Student: Which surface does this minibinder cover on its target, a glyoxalase-like domain-containing protein from Actinomycetes?

The target sequence is MALAAYKDLCMDASDAHALGRFWSPLLGWDHHPHDDGDSCLRAGEAVEVWINTVPEPVTVKNRLHIDVNVTALEPLIAAGATVVDADSFSWITMRDPDGQDFCAFVRDEQREPQFYEMGWDVTGDASAARELAAWWADALGATATDHEDGSSSVTGITGAPFEAIVFAPVSEPKTVKNRIHIDVTTDDLDALVAAGATVQRPKGDDGIDWNLMTDPAGNEFCAFTPV

The starting binder, 85 residues long, is RKKLTLKEAIKIVNDVLDEKGPTPEGAEKLFEIIKEKYGKLTEKELSLLLAVALQVMIERYGEEGLELYKEFMKEFEKLYKEALK

In silico complex, binder last:
Amino acid sequence: MALAAYKDLCMDASDAHALGRFWSPLLGWDHHPHDDGDSCLRAGEAVEVWINTVPEPVTVKNRLHIDVNVTALEPLIAAGATVVDADSFSWITMRDPDGQDFCAFVRDEQREPQFYEMGWDVTGDASAARELAAWWADALGATATDHEDGSSSVTGITGAPFEAIVFAPVSEPKTVKNRIHIDVTTDDLDALVAAGATVQRPKGDDGIDWNLMTDPAGNEFCAFTPV
Amino acid sequence: RKKLTLKEAIKIVNDVLDEKGPTPEGAEKLFEIIKEKYGKLTEKELSLLLAVALQVMIERYGEEGLELYKEFMKEFEKLYKEALK
């Protein structure tokens, strides 16, 4: 039984309108700028991504990042991205106009979905990545699969626009709030806490309508409860 | 055969632009260097080279960089296609 359901994504940005304009055509969703400087991306009436303007700039590689299927890189460059690393892996590491890392998977033919995966860097070794993947798989009622390269993927996430979340070990410690996080819904916040999540800031505090949480590895996520 | 890397692509494109600028002579020089060092590029390598060229030209030439890129790489691709006959 799932403890939570995938809801949508949040992105922090220095310029949410600019970032929305960049990601809108790449992810295939409509950009809706808001008067307060924030924006969102919608699939029809459903919000898929909230984009929030924040004062802090990108200082480190995002732990959560978007992987996309493309057939060519230069349209991304023309839209304001840059290539950061094409040599270390089978994918191309890029930065969006806000300086946030994302990965481009260059395919011979267009592959769906264009929003291919979420990448998730986990401090530690393969066992740390595997343990966090298993935690999220159990929380979301999805399937975790471990790979020989030390990564672990979570597939079968109901409601997610992408095929998988891929957890991969990295040596760098977490030093800042993640600029990308997932939002979930839950009918039983106490069950999430019993499973290893922590409430950092409860619903209602300073008027927020969600619970700011961390997973067992300290990654921020938002849990939305019924009234 | 040596693989075209991001580091080498950036170096080659910058060296060509330093010597010849974003001109037909520059595109010809780029083609000659790529042919000599790498031969036939894979589709992924070609895509990387195109992206690097655009990125460098935007960095150097700002607003005009995209249009300069289009003309420059049009000439490069013409030479490259001719060499595959």
């Amino acid at each position: 039984m799932a403890l939570a359901a995938y809801k949508d994504l949040c992105m922090d940005a220095s310029d949410a309108h600019a970032l929305g304009r960049f990601w809108s055509p790449l992810l295939g969703w409509d950009h809706h700028p808001h008067d307060d400087g924030d924006s969102c991306l919608r699939a029809g009436e459903a919000v898929e991504v909230w984009i929030n303007t924040v004062p802090e700039p990108v200082t480190v590689k995002n732990r959560l990042h978007i992987d996309v299927n493309v057939t060519a890189l230069e349209p991304l460059i023309a839209a304001g991205a840059t290539v950061v690393d094409a040599d270390s892996f089978s994918w191309i590491t890029m930065r969006d106009p806000d300086g946030q890392d994302f990965c481009a998977f260059v395919r011979d033919e267009q592959r769906e979905p264009q929003f291919y995966e979420m990448g998730w860097d986990v401090t530690g070794d393969a066992s740390a990545a595997r343990e966090l993947a298993a935690w999220w798989a159990d929380a979301l009622g999805a399937t975790a699969t471990d790979h020989e390269d030390g990564s672990s993927s979570v597939t079968g996430i109901t409601g997610a626009p992408f095929e998988a979340i891929v957890f991969a070990p990295v040596s760098e410690p977490k030093t800042v709030k993640n600029r990308i996080h997932i939002d979930v819904t839950t009918d039983d916040l106490d069950a999430l806490v019993a499973a290893g999540a922590t409430v950092q800031r409860p619903k209602g505090d300073d008027g927020i309508d969600w619970n700011l949480m961390t997973d067992p590895a300290g990654n921020e996520f938002c849990a939305f409860t019924p009234v | 055969r040596k693989k075209l890397t991001l580091k080498e692509a950036i170096k080659i494109v910058n060296d060509v632009l330093d010597e010849k600028g974003p001109t037909p002579e520059g595109a010809e020089k780029l083609f000659e260097i790529i042919k000599e060092k790498y031969g036939k590029l894979t589709e992924k390598e070609l895509s990387l080279l195109l992206a690097v060229a655009l990125q460098v030209m935007i960095e150097r030439y700002g607003e005009e960089g995209l249009e300069l890129y289009k003309e420059f790489m049009k000439e490069f691709e013409k030479l490259y296609k001719e060499a595959l006959k």

Tutor: It covers a target helix, the following strand and an adjoining loop, mainly using its own third helix. The structures and binding effects here are all model predictions, so experiments might tell a different story. Each mutant is built on, and compared with, the best design so far, which we call the incumbent.

Student: What does L79E do in the binder's fourth helix?

Tutor: It is predicted to be neutral. Neither leucine nor glutamate makes a lasting contact with the target here, which probably explains why adding a charge matters so little. The starting design remains the incumbent.

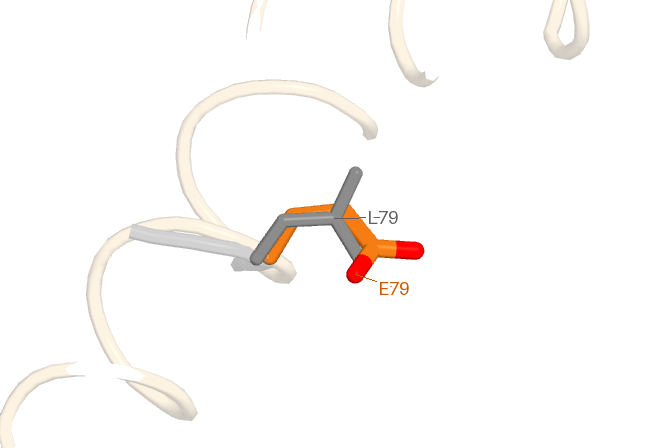
L79E, with the old side chain gray and the new one orange; target residues, blue in close-ups, are too distant to appear. Throughout, dashed lines are the polar contacts of just the one model drawn; the text goes by what most predictions agree on, which may be fewer bonds.

Student: And Q55L, in the third helix?

Tutor: Computed binding goes down. Binder Q55 rests against target T82 and hydrogen-bonds to the backbone of V83. Leucine has no amide for that bond and touches target I77 instead. Elsewhere, binder K44 gains hydrogen bonds to the target backbone at A86 and F89, while binder L6 loses target D85.

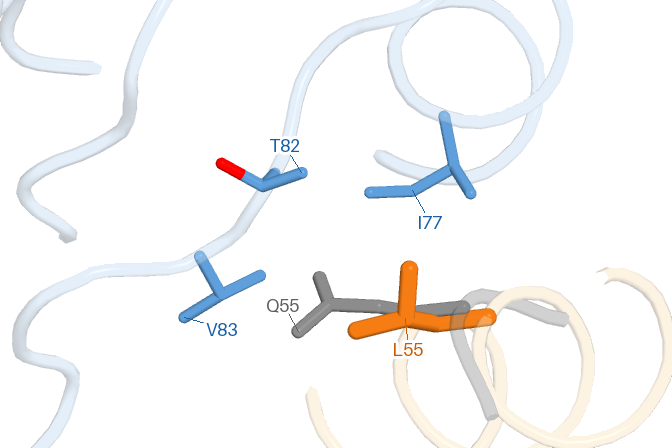
Q55L with target I77, T82 and V83.

Student: How does Q55I compare?

Tutor: It is predicted to be strongly deleterious. Isoleucine also trades the strand contacts for target I77, with the same shifts at binder K44 and L6, and binder E43 now meets target D108. Losing the hydrogen bond plausibly hurts both mutants, but the contacts do not explain why isoleucine fares worse.

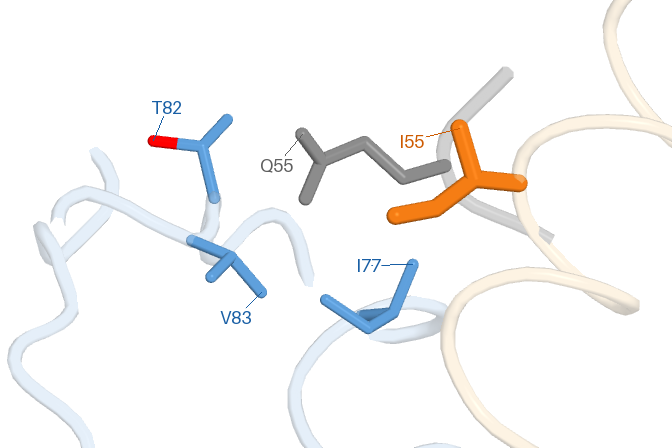
Q55I with target I77, T82 and V83.

Student: What about L54F, one position earlier?

Tutor: This replacement is expected to hurt badly. Binder L54 nestles against E74, I77 and A78 on the target helix. With phenylalanine, the binder cannot be placed reliably, so there are no new contacts to interpret.

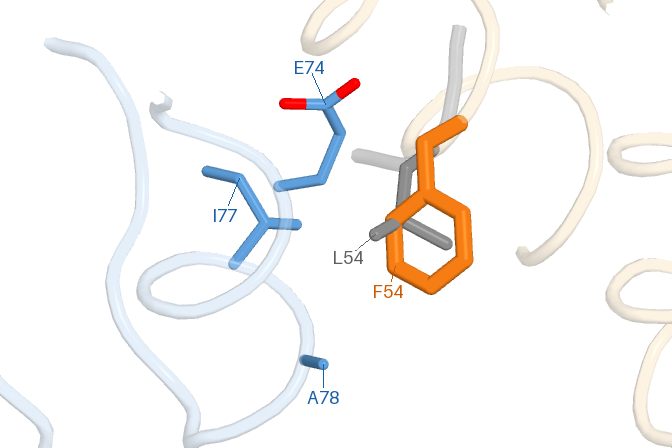
L54F with target E74, I77 and A78.

Student: What happens with A51F?

Tutor: Computed binding goes down sharply. The methyl group of binder A51, in the third helix, lies against target L73. The mutant's position on the target is uncertain, but a reasonable inference is that the helices sit too close to admit a ring.

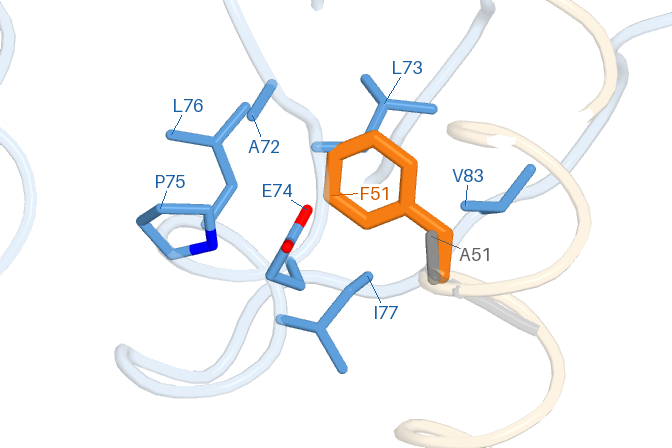
A51F laid onto the incumbent's pose, with target L73, E74, I77, V83 and their neighbours.

Student: And L48N, a turn back along that helix?

Tutor: It is predicted to be highly damaging. Binder L48 leans on A86 in the target loop, and with asparagine no dependable arrangement emerges. A polar amide is costly to bury without partners, so it probably makes a poor substitute in this nonpolar contact.

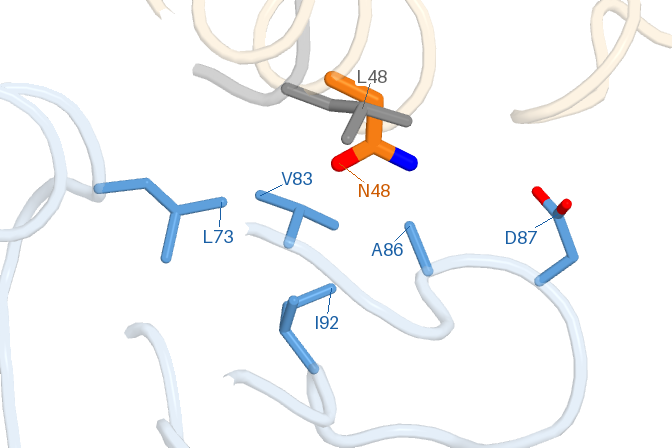
L48N with target L73, V83, A86, D87 and I92.

Student: How does Q55W fare?

Tutor: It is expected to hurt greatly, and the modelled complex is too uncertain to read. Tryptophan can donate a hydrogen bond, but its bulky, rigid ring presumably cannot reproduce glutamine's fit against target T82 and V83.

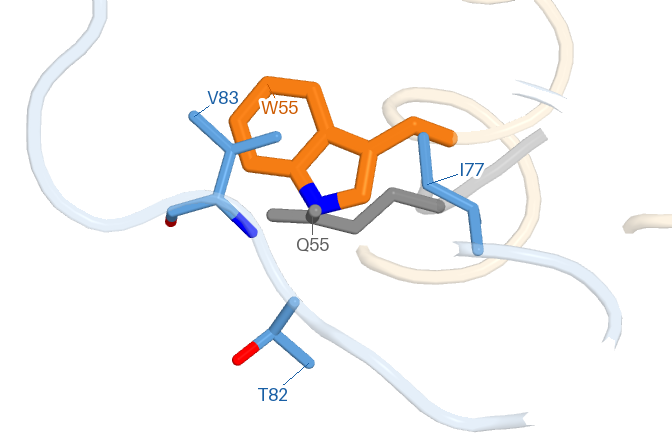
Q55W with target I77, T82 and V83.

Student: What does A51Y do?

Tutor: Computed binding goes far down. As with phenylalanine, alanine's close contact with target L73 gives way to a complex with no trustworthy geometry. Both results suggest a shortage of room, though neither tells us about side chains of intermediate size.

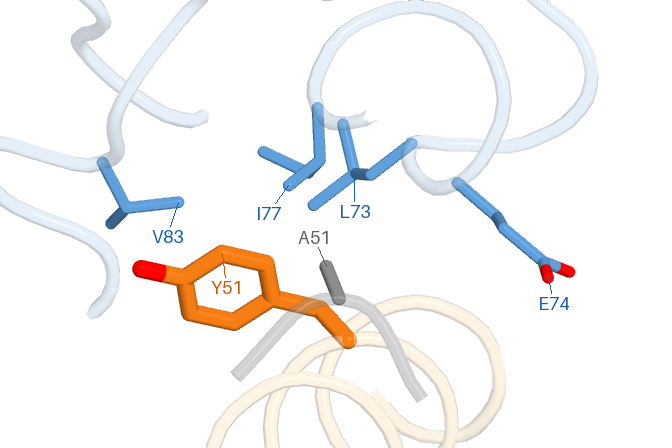
A51Y with target L73, E74, I77 and V83.

Student: What about K44N, near the start of the third helix?

Tutor: That is predicted to be deleterious. Binder K44 donates a hydrogen bond to the backbone of target S90, whereas asparagine holds no persistent contact. It is probably too short to reach the loop.

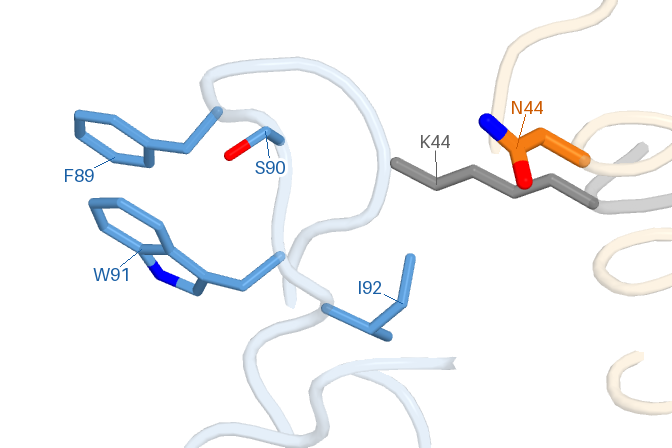
K44N with target F89, S90, W91 and I92.

Student: And T5R, in the loop before the binder's first helix?

Tutor: It is predicted to be tolerated, with no clear gain. Threonine and arginine both lie against target D87. Although arginine and aspartate carry opposite charges, no salt bridge appears, and the incumbent keeps T5.

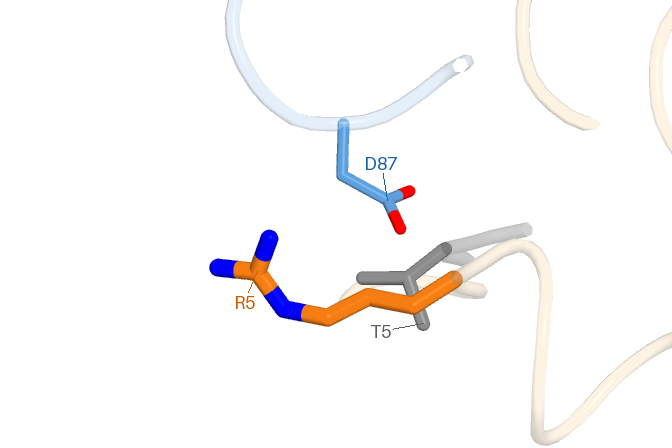
T5R with target D87.

Student: What is the effect of L54V?

Tutor: Computed binding goes down. Valine keeps target E74 and I77 but loses A78, which binder L66 now touches. The shorter side chain seems to cover this stretch of helix less well than leucine.

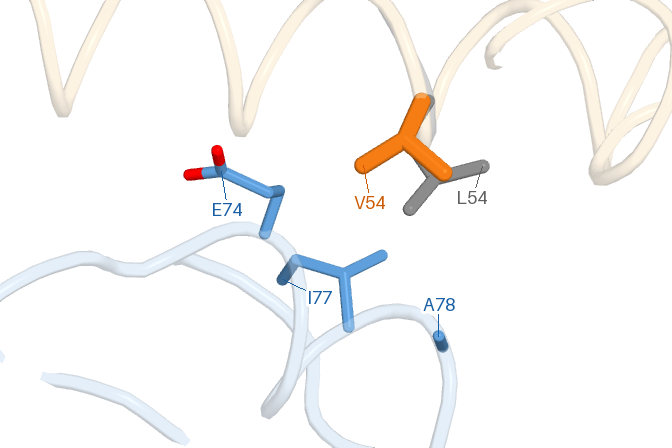
L54V with target E74, I77 and A78.

Student: And L54Y?

Tutor: It is expected to hurt. Tyrosine keeps target I77 and A78 but loses E74. Binder Q55 also loses both strand contacts and L6 loses target D85, although binder K44 and S47 gain packing against target S90 and L73, respectively. A ring here may shift the binder, but the contacts leave open why phenylalanine does more harm.

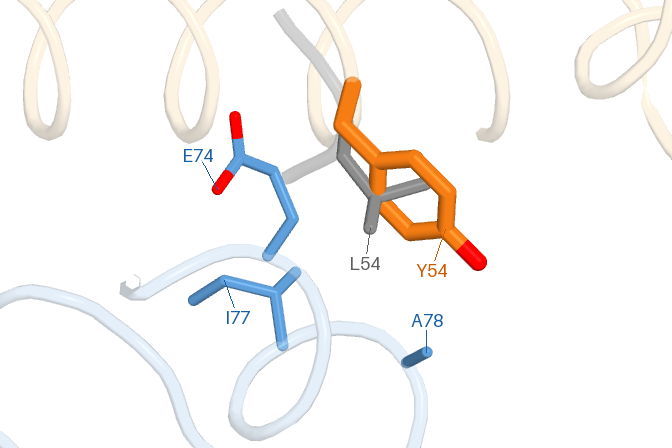
L54Y with target E74, I77 and A78.

Student: What does M73K do in the binder's fourth helix?

Tutor: It is predicted to be beneficial. Methionine has no stable contact with the target, while lysine lies against target E74 and forms a salt bridge with it. Pairing that acidic side chain with a long, positive one likely accounts for the gain. This mutant becomes the incumbent.

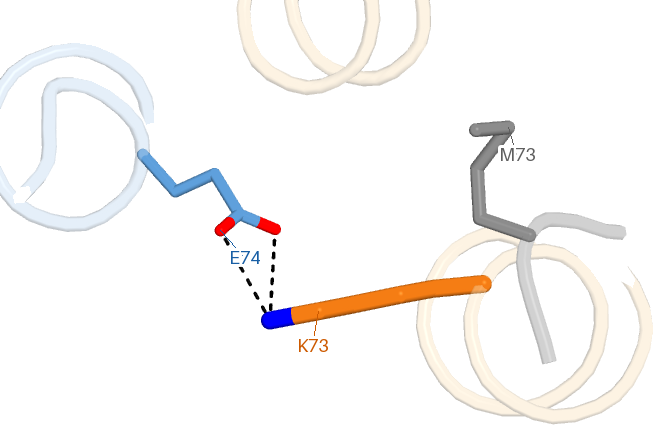
M73K with target E74.

Student: With K73 kept in the binder, what about E43L?

Tutor: Computed binding goes up a great deal. Binder E43, in the third helix, has no regular partner in the incumbent, but leucine settles against target V106, R107 and D108. It probably buries nonpolar surface there, and removing a negative charge near D108 may also help.

Binder S47 gains packing against target L73, and binder K73 keeps its salt bridge but loses its packing against E74. Binder K44 gains hydrogen bonds to the target backbone at A86 and F89; these also appear with Q55L and Q55I, so they guarantee nothing alone. E43L is carried into the new incumbent.

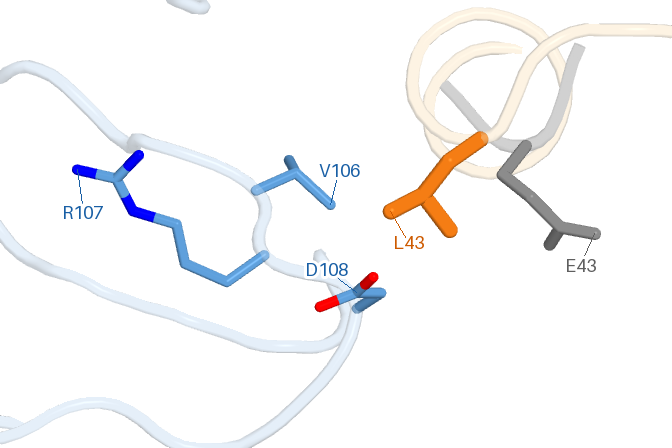
E43L with target V106, R107 and D108.

Student: And L66M, in the fourth helix?

Tutor: Computed binding is essentially unchanged. Binder L66 only grazes target A78, and methionine makes fuller contact, apparently adding too little to matter. The incumbent keeps leucine.

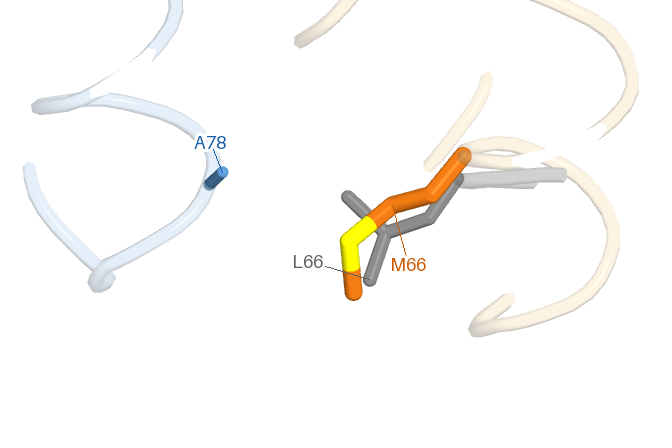
L66M with target A78.

Student: Which design is best overall?

Tutor: It is E43L/M73K, which is predicted to bind far better than the start and has a confidently modelled interface.

Its sequence is RKKLTLKEAIKIVNDVLDEKGPTPEGAEKLFEIIKEKYGKLTLKELSLLLAVALQVMIERYGEEGLELYKEFKKEFEKLYKEALK

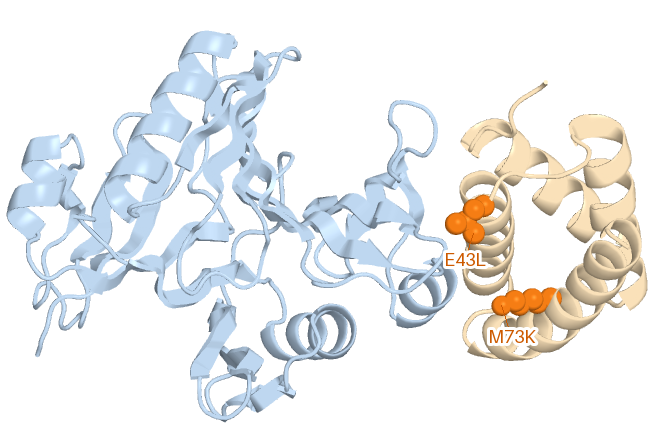
The whole final complex, with the target pale blue, the binder pale orange and the E43L/M73K side chains as orange spheres.

Student: So what does this target want from a binder?

Tutor: The predictions favor a helix with a closely fitted nonpolar face: L43 against target V106 through D108, L48 against A86, a small A51 against L73 and I77, and L54 across E74, I77 and A78.

Around that face, they favor polar side chains with enough reach: Q55 for the backbone of target V83, K44 for the backbone of the target loop, and K73 for the charge of target E74. Binder L6 also hydrogen-bonds through its backbone to target D87, and Y69 to target E74, though no replacement probes either.

They argue against aromatic rings at binder positions 51 and 54, shortening L54 or K44, making position 48 polar, and exchanging the amide of Q55 for a hydrophobic side chain.